Biochemist: The target is a ferrous iron transporter FeoA-like domain-containing protein from Synechococcales.

Target sequence: MQAALNQDMNLAEAPLDQPLELLSLPSRPSLESRLRAMGVKPGCHLVVMRRGRPGGILHLRMGLLDFMLRRADAAQMEALPLSQNRVEALPDT

Starting minibinder: EDIKKKVVEALRNKGFNELDEKNVYILEPYPIDKNRFIFEFASSKKGKYYILIRRDEGGKYEVIQAIKDGGDEEEEEQ

Structural biologist: All structures and binding outcomes here are computed predictions, not assay measurements.

Biochemist: Can the binder's E40V variant out-bind the starting design?

Structural biologist: No, it is predicted to fall short. E40, on the binder's second strand, forms a salt bridge with R53 in a target loop. Valine is short and uncharged, and the variant has no reliable placement on the target. That charge pair probably helps position the binder, so we keep E40.

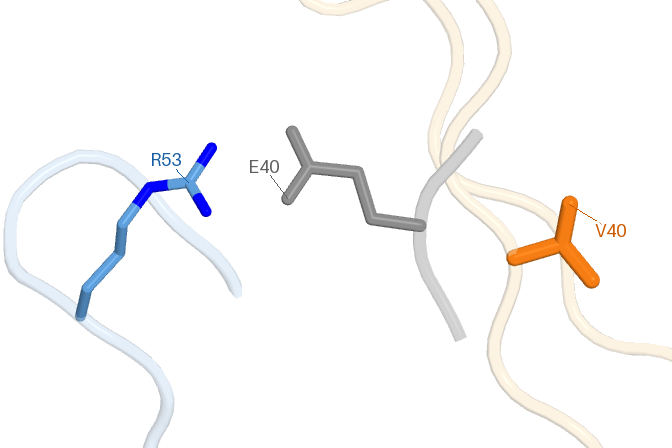
E40V beside target R53, overlaid on the earlier pose, with the old side chain gray, the new one orange and target residues blue. Throughout, dashed lines are the polar contacts of just the one model drawn; the text follows the consensus of the predictions, so the two can differ.

Biochemist: How would you categorise the swap Q65R?

Structural biologist: Strongly affinity-reducing, by prediction. Q65, on the binder's fourth strand, rests against target M68 and hydrogen-bonds to its backbone. With arginine, no convincing complex emerges. A longer, positive side chain may be unable to make that close polar contact on an arginine-rich target. Q65 stays.

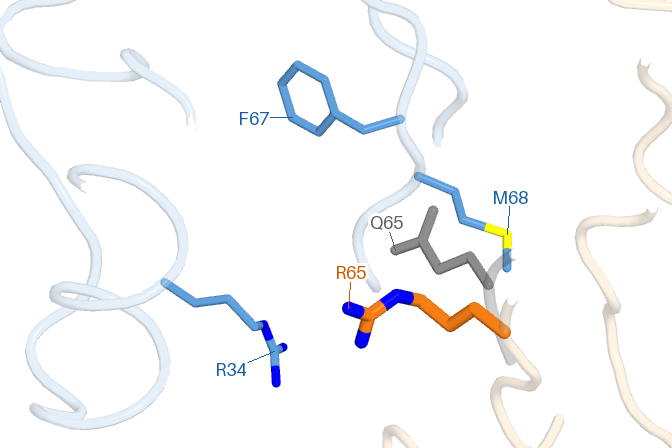
Q65R with target R34, F67 and M68.

Biochemist: What do you expect from Y30F, Q65R and K68I together?

Structural biologist: Binding is likely much impaired. Binder Y30, on the first strand, lies against target R50, while binder K68 bonds through its backbone to target R70. The variant's placement is uncertain. Since Q65R alone causes a large predicted loss, this says little about the other swaps. None is kept.

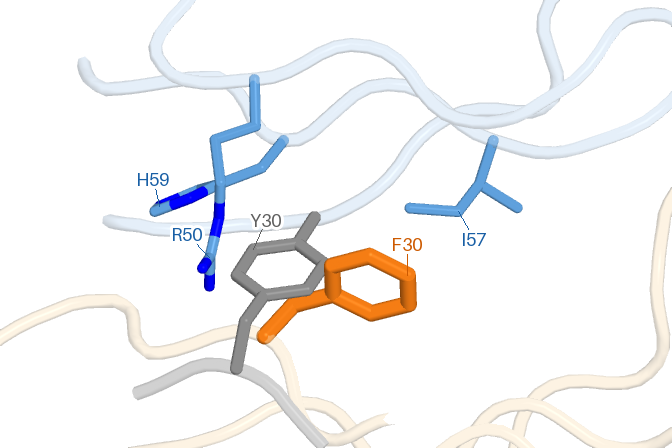
Y30F overlaid on the earlier pose, with target R50, I57 and H59.

Biochemist: Can P31W, R36F and Q65W beat the starting design?

Structural biologist: No, predicted binding is weaker. Binder P31 has no steady contact, but R36, on the second strand, forms a salt bridge with target D66, despite sitting near the like-charged target R61. Phenylalanine cannot form that bridge, and tryptophan may be too bulky for Q65's place against target M68. With no trustworthy pose, I cannot divide the blame, and the starting design stands.

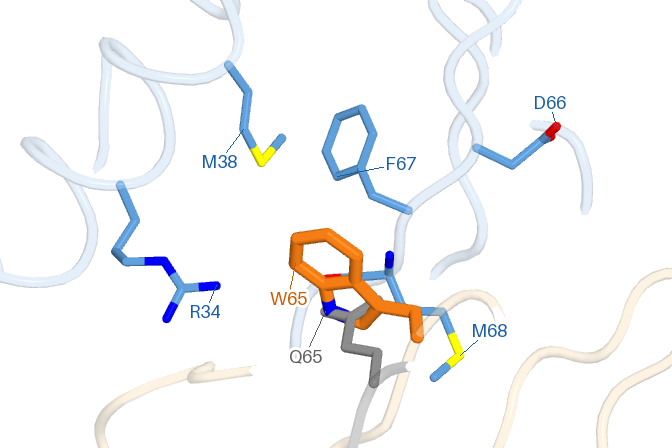
Q65W with target R34, M38, D66, F67 and M68.

Biochemist: Which category does L52V fall into?

Structural biologist: Affinity-reducing in the prediction, and by a wide margin. L52, on the binder's third strand, touches target M68. Valine is also hydrophobic, yet the binder no longer settles into a dependable position. I infer that leucine's extra reach matters against the methionine, so L52 remains.

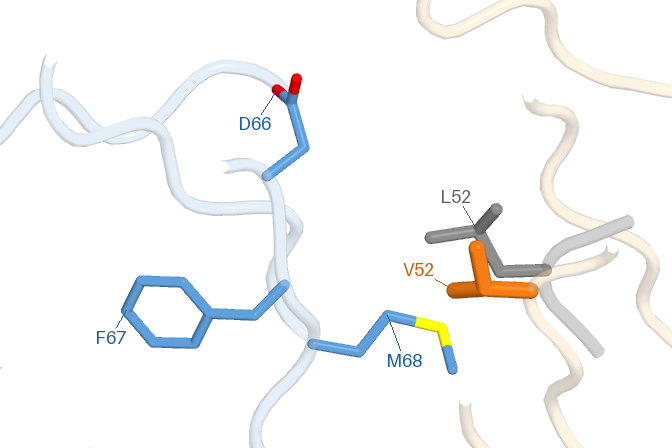
L52V with target D66, F67 and M68.

Biochemist: What is the outlook for Y30R, I38V and E74Q?

Structural biologist: Binding is likely impaired. Arginine at binder position 30 would put a positive charge beside target R50. Valine shortens I38, which nestles against target H59 and M68. Glutamine removes the charge that E74, on the fifth strand, pairs with target R70. Any of these could hurt, but the pose is too uncertain to say which does. We keep none.

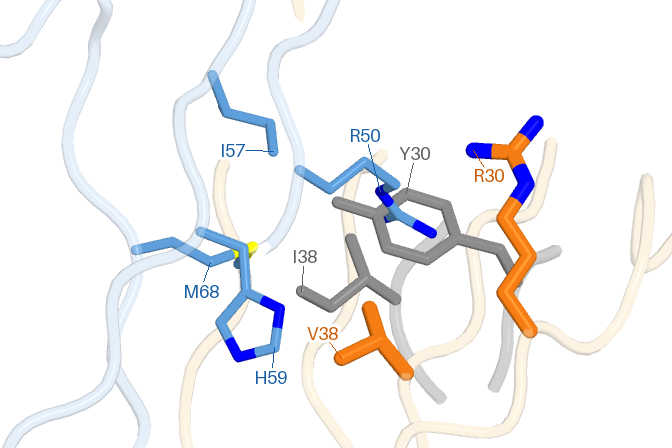
Y30R and I38V with target R50, I57, H59 and M68.

Biochemist: Can Y50N, D69E and E76N out-bind the starting design?

Structural biologist: Yes, they are predicted to. Y50, on the binder's third strand, hydrogen-bonds to target R53 and contacts G56, I57 and M68. The smaller asparagine keeps only I57 and M68. Meanwhile, binder loop residue D69 merely grazes the target, whereas the longer glutamate forms a salt bridge with R53 and lies against G56. Position 76 has no steady contact either way. E69 plausibly takes over part of the tyrosine's role, though no swap is isolated. This becomes the working design.

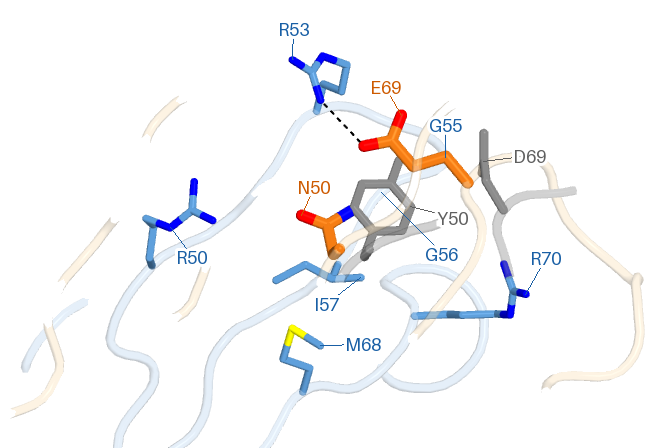
Y50N and D69E with target residues including R53, G56, I57 and M68.

Biochemist: How do you classify V24S, N35D and Q78W?

Structural biologist: As predicted to be affinity-enhancing. Binder positions 24 and 35 make no lasting target contact before or after. At the binder's C-terminus, Q78 only brushes target R34, while tryptophan spreads across L31, R34, M38 and L69, a largely hydrophobic patch that suits a broad ring. Binder N76 also gains a hydrogen bond to target R70. Those contacts may contribute, but the gain belongs to the set, and all three carry forward.

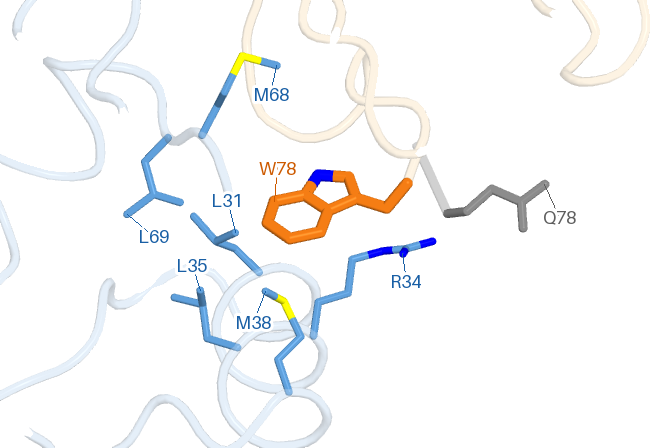
Q78W with target residues including L31, R34, M38 and L69.

Biochemist: What binding outcome do you expect for P29E, R36K and W78Q?

Structural biologist: Likely improved over the working design. Binder K36 keeps the salt bridge with target D66 without arginine's close approach to target R61, which may ease repulsion. Position 29 has no steady contact. Binder L52 regains its touch on target M68, although binder D33 now sits near the like-charged D66. Restoring Q78 gives up the tryptophan's patch, and N76 loses its bond to target R70, so those contacts appear dispensable. All three swaps are kept.

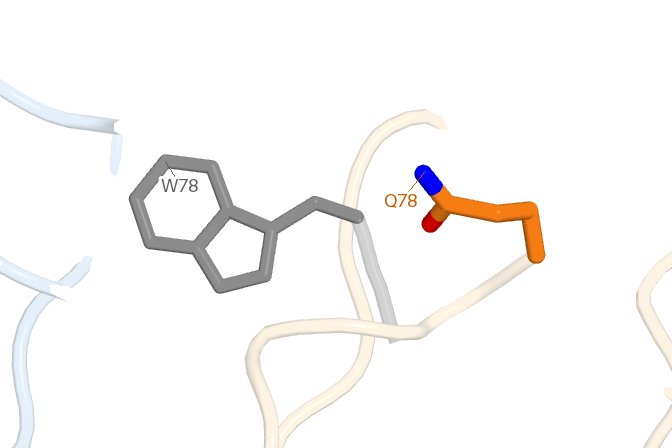
W78Q, with the old binder overlaid on the new pose and no target residue close enough to draw.

Biochemist: Can K68E, E74W and E75Q outdo the working design?

Structural biologist: No, they fall short in predicted binding. Binder position 68 keeps its bond to target R70, as suits a backbone interaction. E74 by now only skims target R28 and R70, and tryptophan finds no steady contact. Q75 comes just within reach of target R34. Removing acidic groups near these arginines might cost some attraction, but the contacts offer no clear explanation. The working design is unchanged.

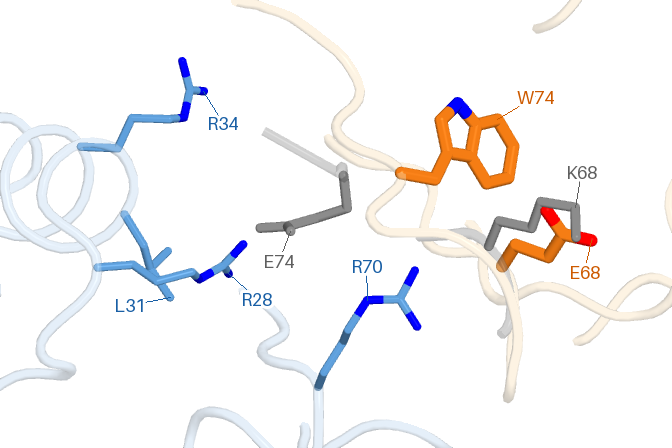
E74W and K68E with target R28, L31, R34 and R70.

Biochemist: How would you categorise E1M?

Structural biologist: Affinity-enhancing, as computed. Neither residue at the binder's N-terminus holds a contact with the target. Elsewhere, binder K36 gains a hydrogen bond to the backbone of target L64. Any effect is presumably indirect, and the contacts do not show how it arises. M1 joins the working design.

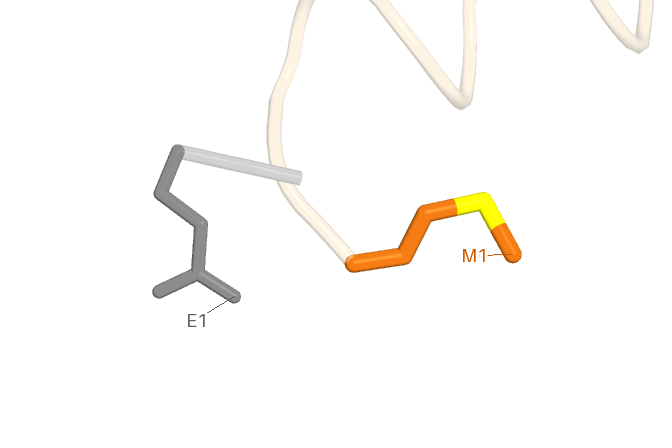
E1M, with the old binder overlaid on the new pose and no target residue near enough to show.

Biochemist: What is the forecast for I38N, L52E and I67T?

Structural biologist: Binding is likely far worse. All three original binder residues lie against target M68. I38 also meets target H59, and I67, on the fourth strand, reaches I57, L69 and R70. With polar or charged replacements, no credible pose remains. They probably dismantle the hydrophobic cluster around the methionine, though their separate effects are unknown. We retain the originals.

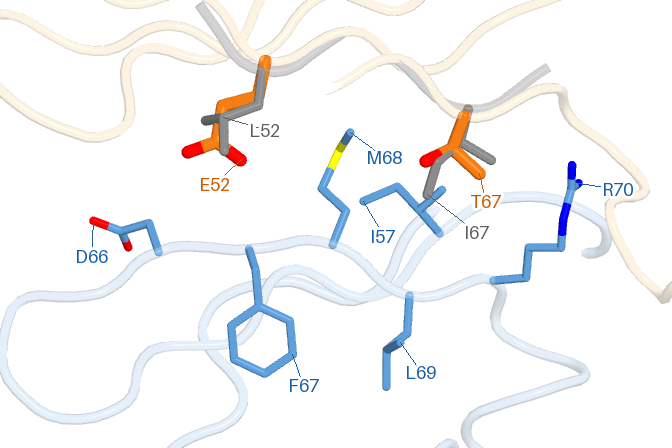
I67T and L52E overlaid on the earlier pose, with target residues including I57, M68, L69 and R70.

Biochemist: Can E75Y out-bind the working design?

Structural biologist: Yes, the prediction says it can. Position 75, on the binder's fifth strand, has no steady target contact as either residue. Its neighbours change, however: E74 forms salt bridges with target R34 and R70, and N76 settles against R34, while binder I67 loses touch with target L69. Tyrosine favours strand structure and may help present those neighbours. Y75 carries forward.

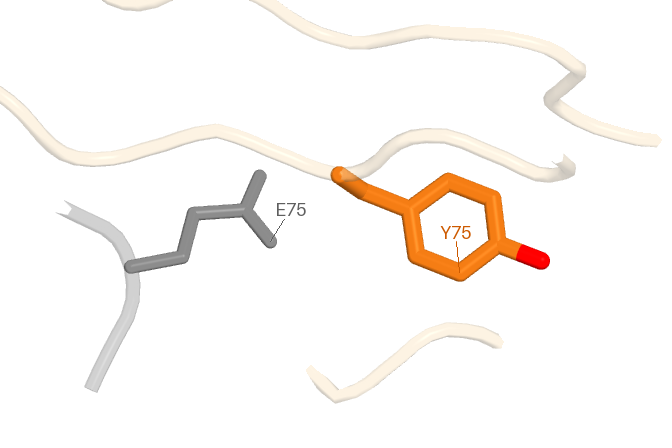
E75Y, with the old binder overlaid on the new pose and no target residue within drawing range.

Biochemist: Where do you place K36T, E40Y and N50H?

Structural biologist: They are expected to be affinity-reducing. Threonine at binder position 36 loses both the salt bridge with target D66 and the bond to target L64. Y40 only grazes target R53, where glutamate forms a salt bridge. H50 preserves the contacts with target I57 and M68. Elsewhere, binder I32 loses a backbone bond to target R61, and binder E69 leaves G56. The missing charge pairs are the likeliest cause, consistent with E40V. None is adopted.

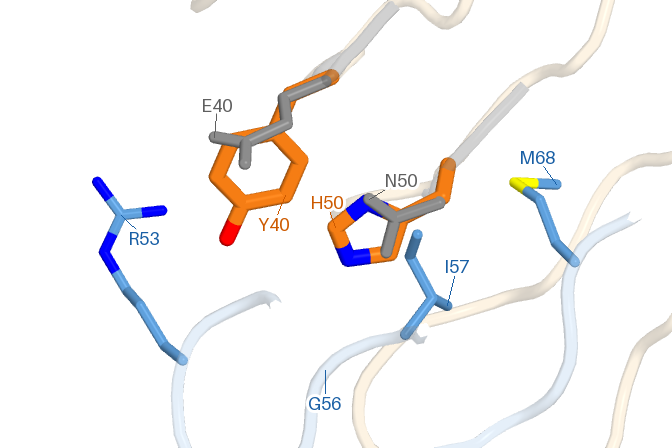
N50H and E40Y with target R53, G56, I57 and M68.

Biochemist: What do you expect from L27A?

Structural biologist: Binding is likely comparable to the working design. Neither side chain, on the binder's first strand, steadily meets the target. Binder I32 and K36 lose their bonds to the target backbone, and I32 leaves D66, while binder K36, L52 and Q78 gain contact with target D66, F67 and M38 respectively. These shifts may offset each other. L27 stays.

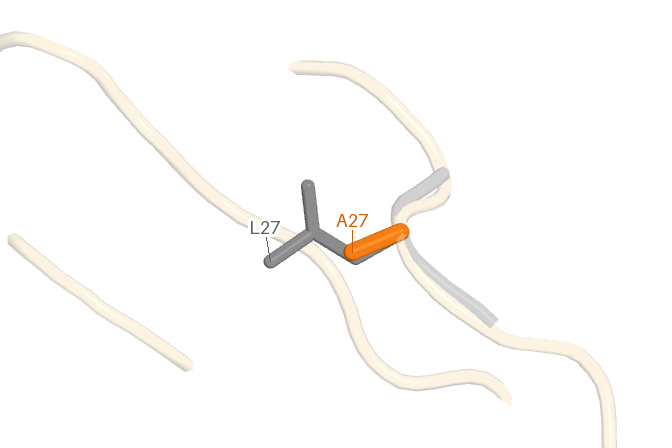
L27A, with no target residue close enough to draw.

Biochemist: Can Q78M beat the working design?

Structural biologist: No, it is a predicted tie. Binder Q78 lightly touches R34, A37 and M38 on a target helix. Methionine makes firmer hydrophobic contact with M38, to no evident benefit, which fits the tryptophan there being dispensable. Q78 remains.

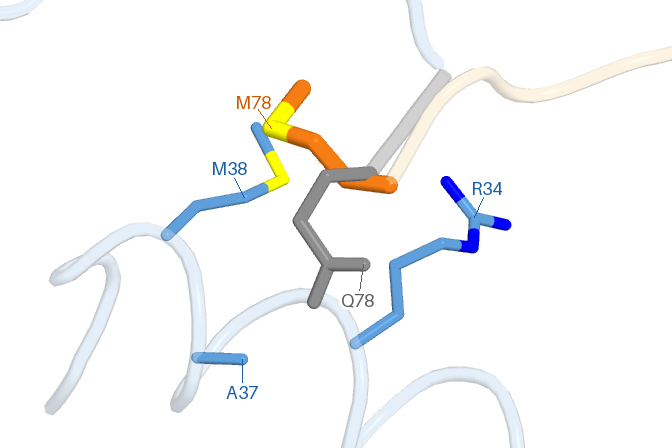
Q78M with target R34, A37 and M38.

Biochemist: Which design is best overall?

Structural biologist: The working design, carrying E1M, V24S, P29E, N35D, R36K, Y50N, D69E, E75Y and E76N. It is predicted to bind far better than the start, with a confidently modelled interface.

Final sequence: MDIKKKVVEALRNKGFNELDEKNSYILEEYPIDKDKFIFEFASSKKGKYNILIRRDEGGKYEVIQAIKEGGDEEYNEQ

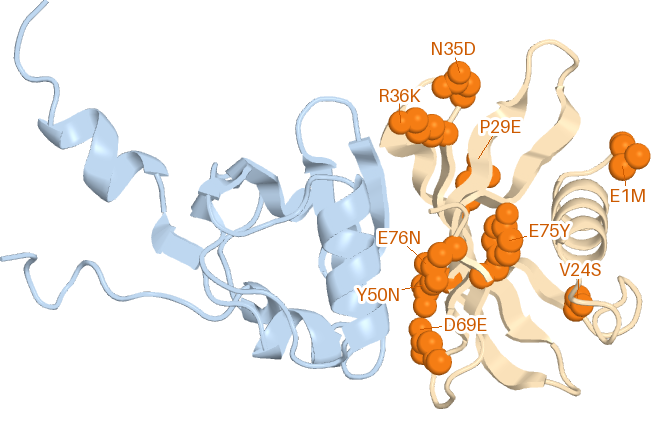
The final complex, with the target pale blue, the binder pale orange and side chains that differ from the start as orange spheres.

Biochemist: What does this target want from a binder?

Structural biologist: The predictions favour a hydrophobic cluster around target M68 and neighbouring I57 and H59, supplied by binder I38, L52 and I67, with N50 alongside and Y30 and I32 extending the contact. Binder Q65 adds a hydrogen bond to the M68 backbone, and the backbones of binder K68, G71 and E73 bond to target R70.

Around that centre, they favour complementary charges: binder E40 facing target R53, E74 facing R34 and R70, and a long positive side chain at binder position 36, here lysine, facing D66. Tyrosine at binder position 75 seems to help indirectly, while extra hydrophobic contact from position 78 appears optional.

They argue against shortening binder L52, making the cluster polar, replacing Q65 with arginine or probably other bulky residues, and removing the charges at positions 36 and 40. Support is firmest for E40, L52 and Q65, where single swaps each weaken predicted binding.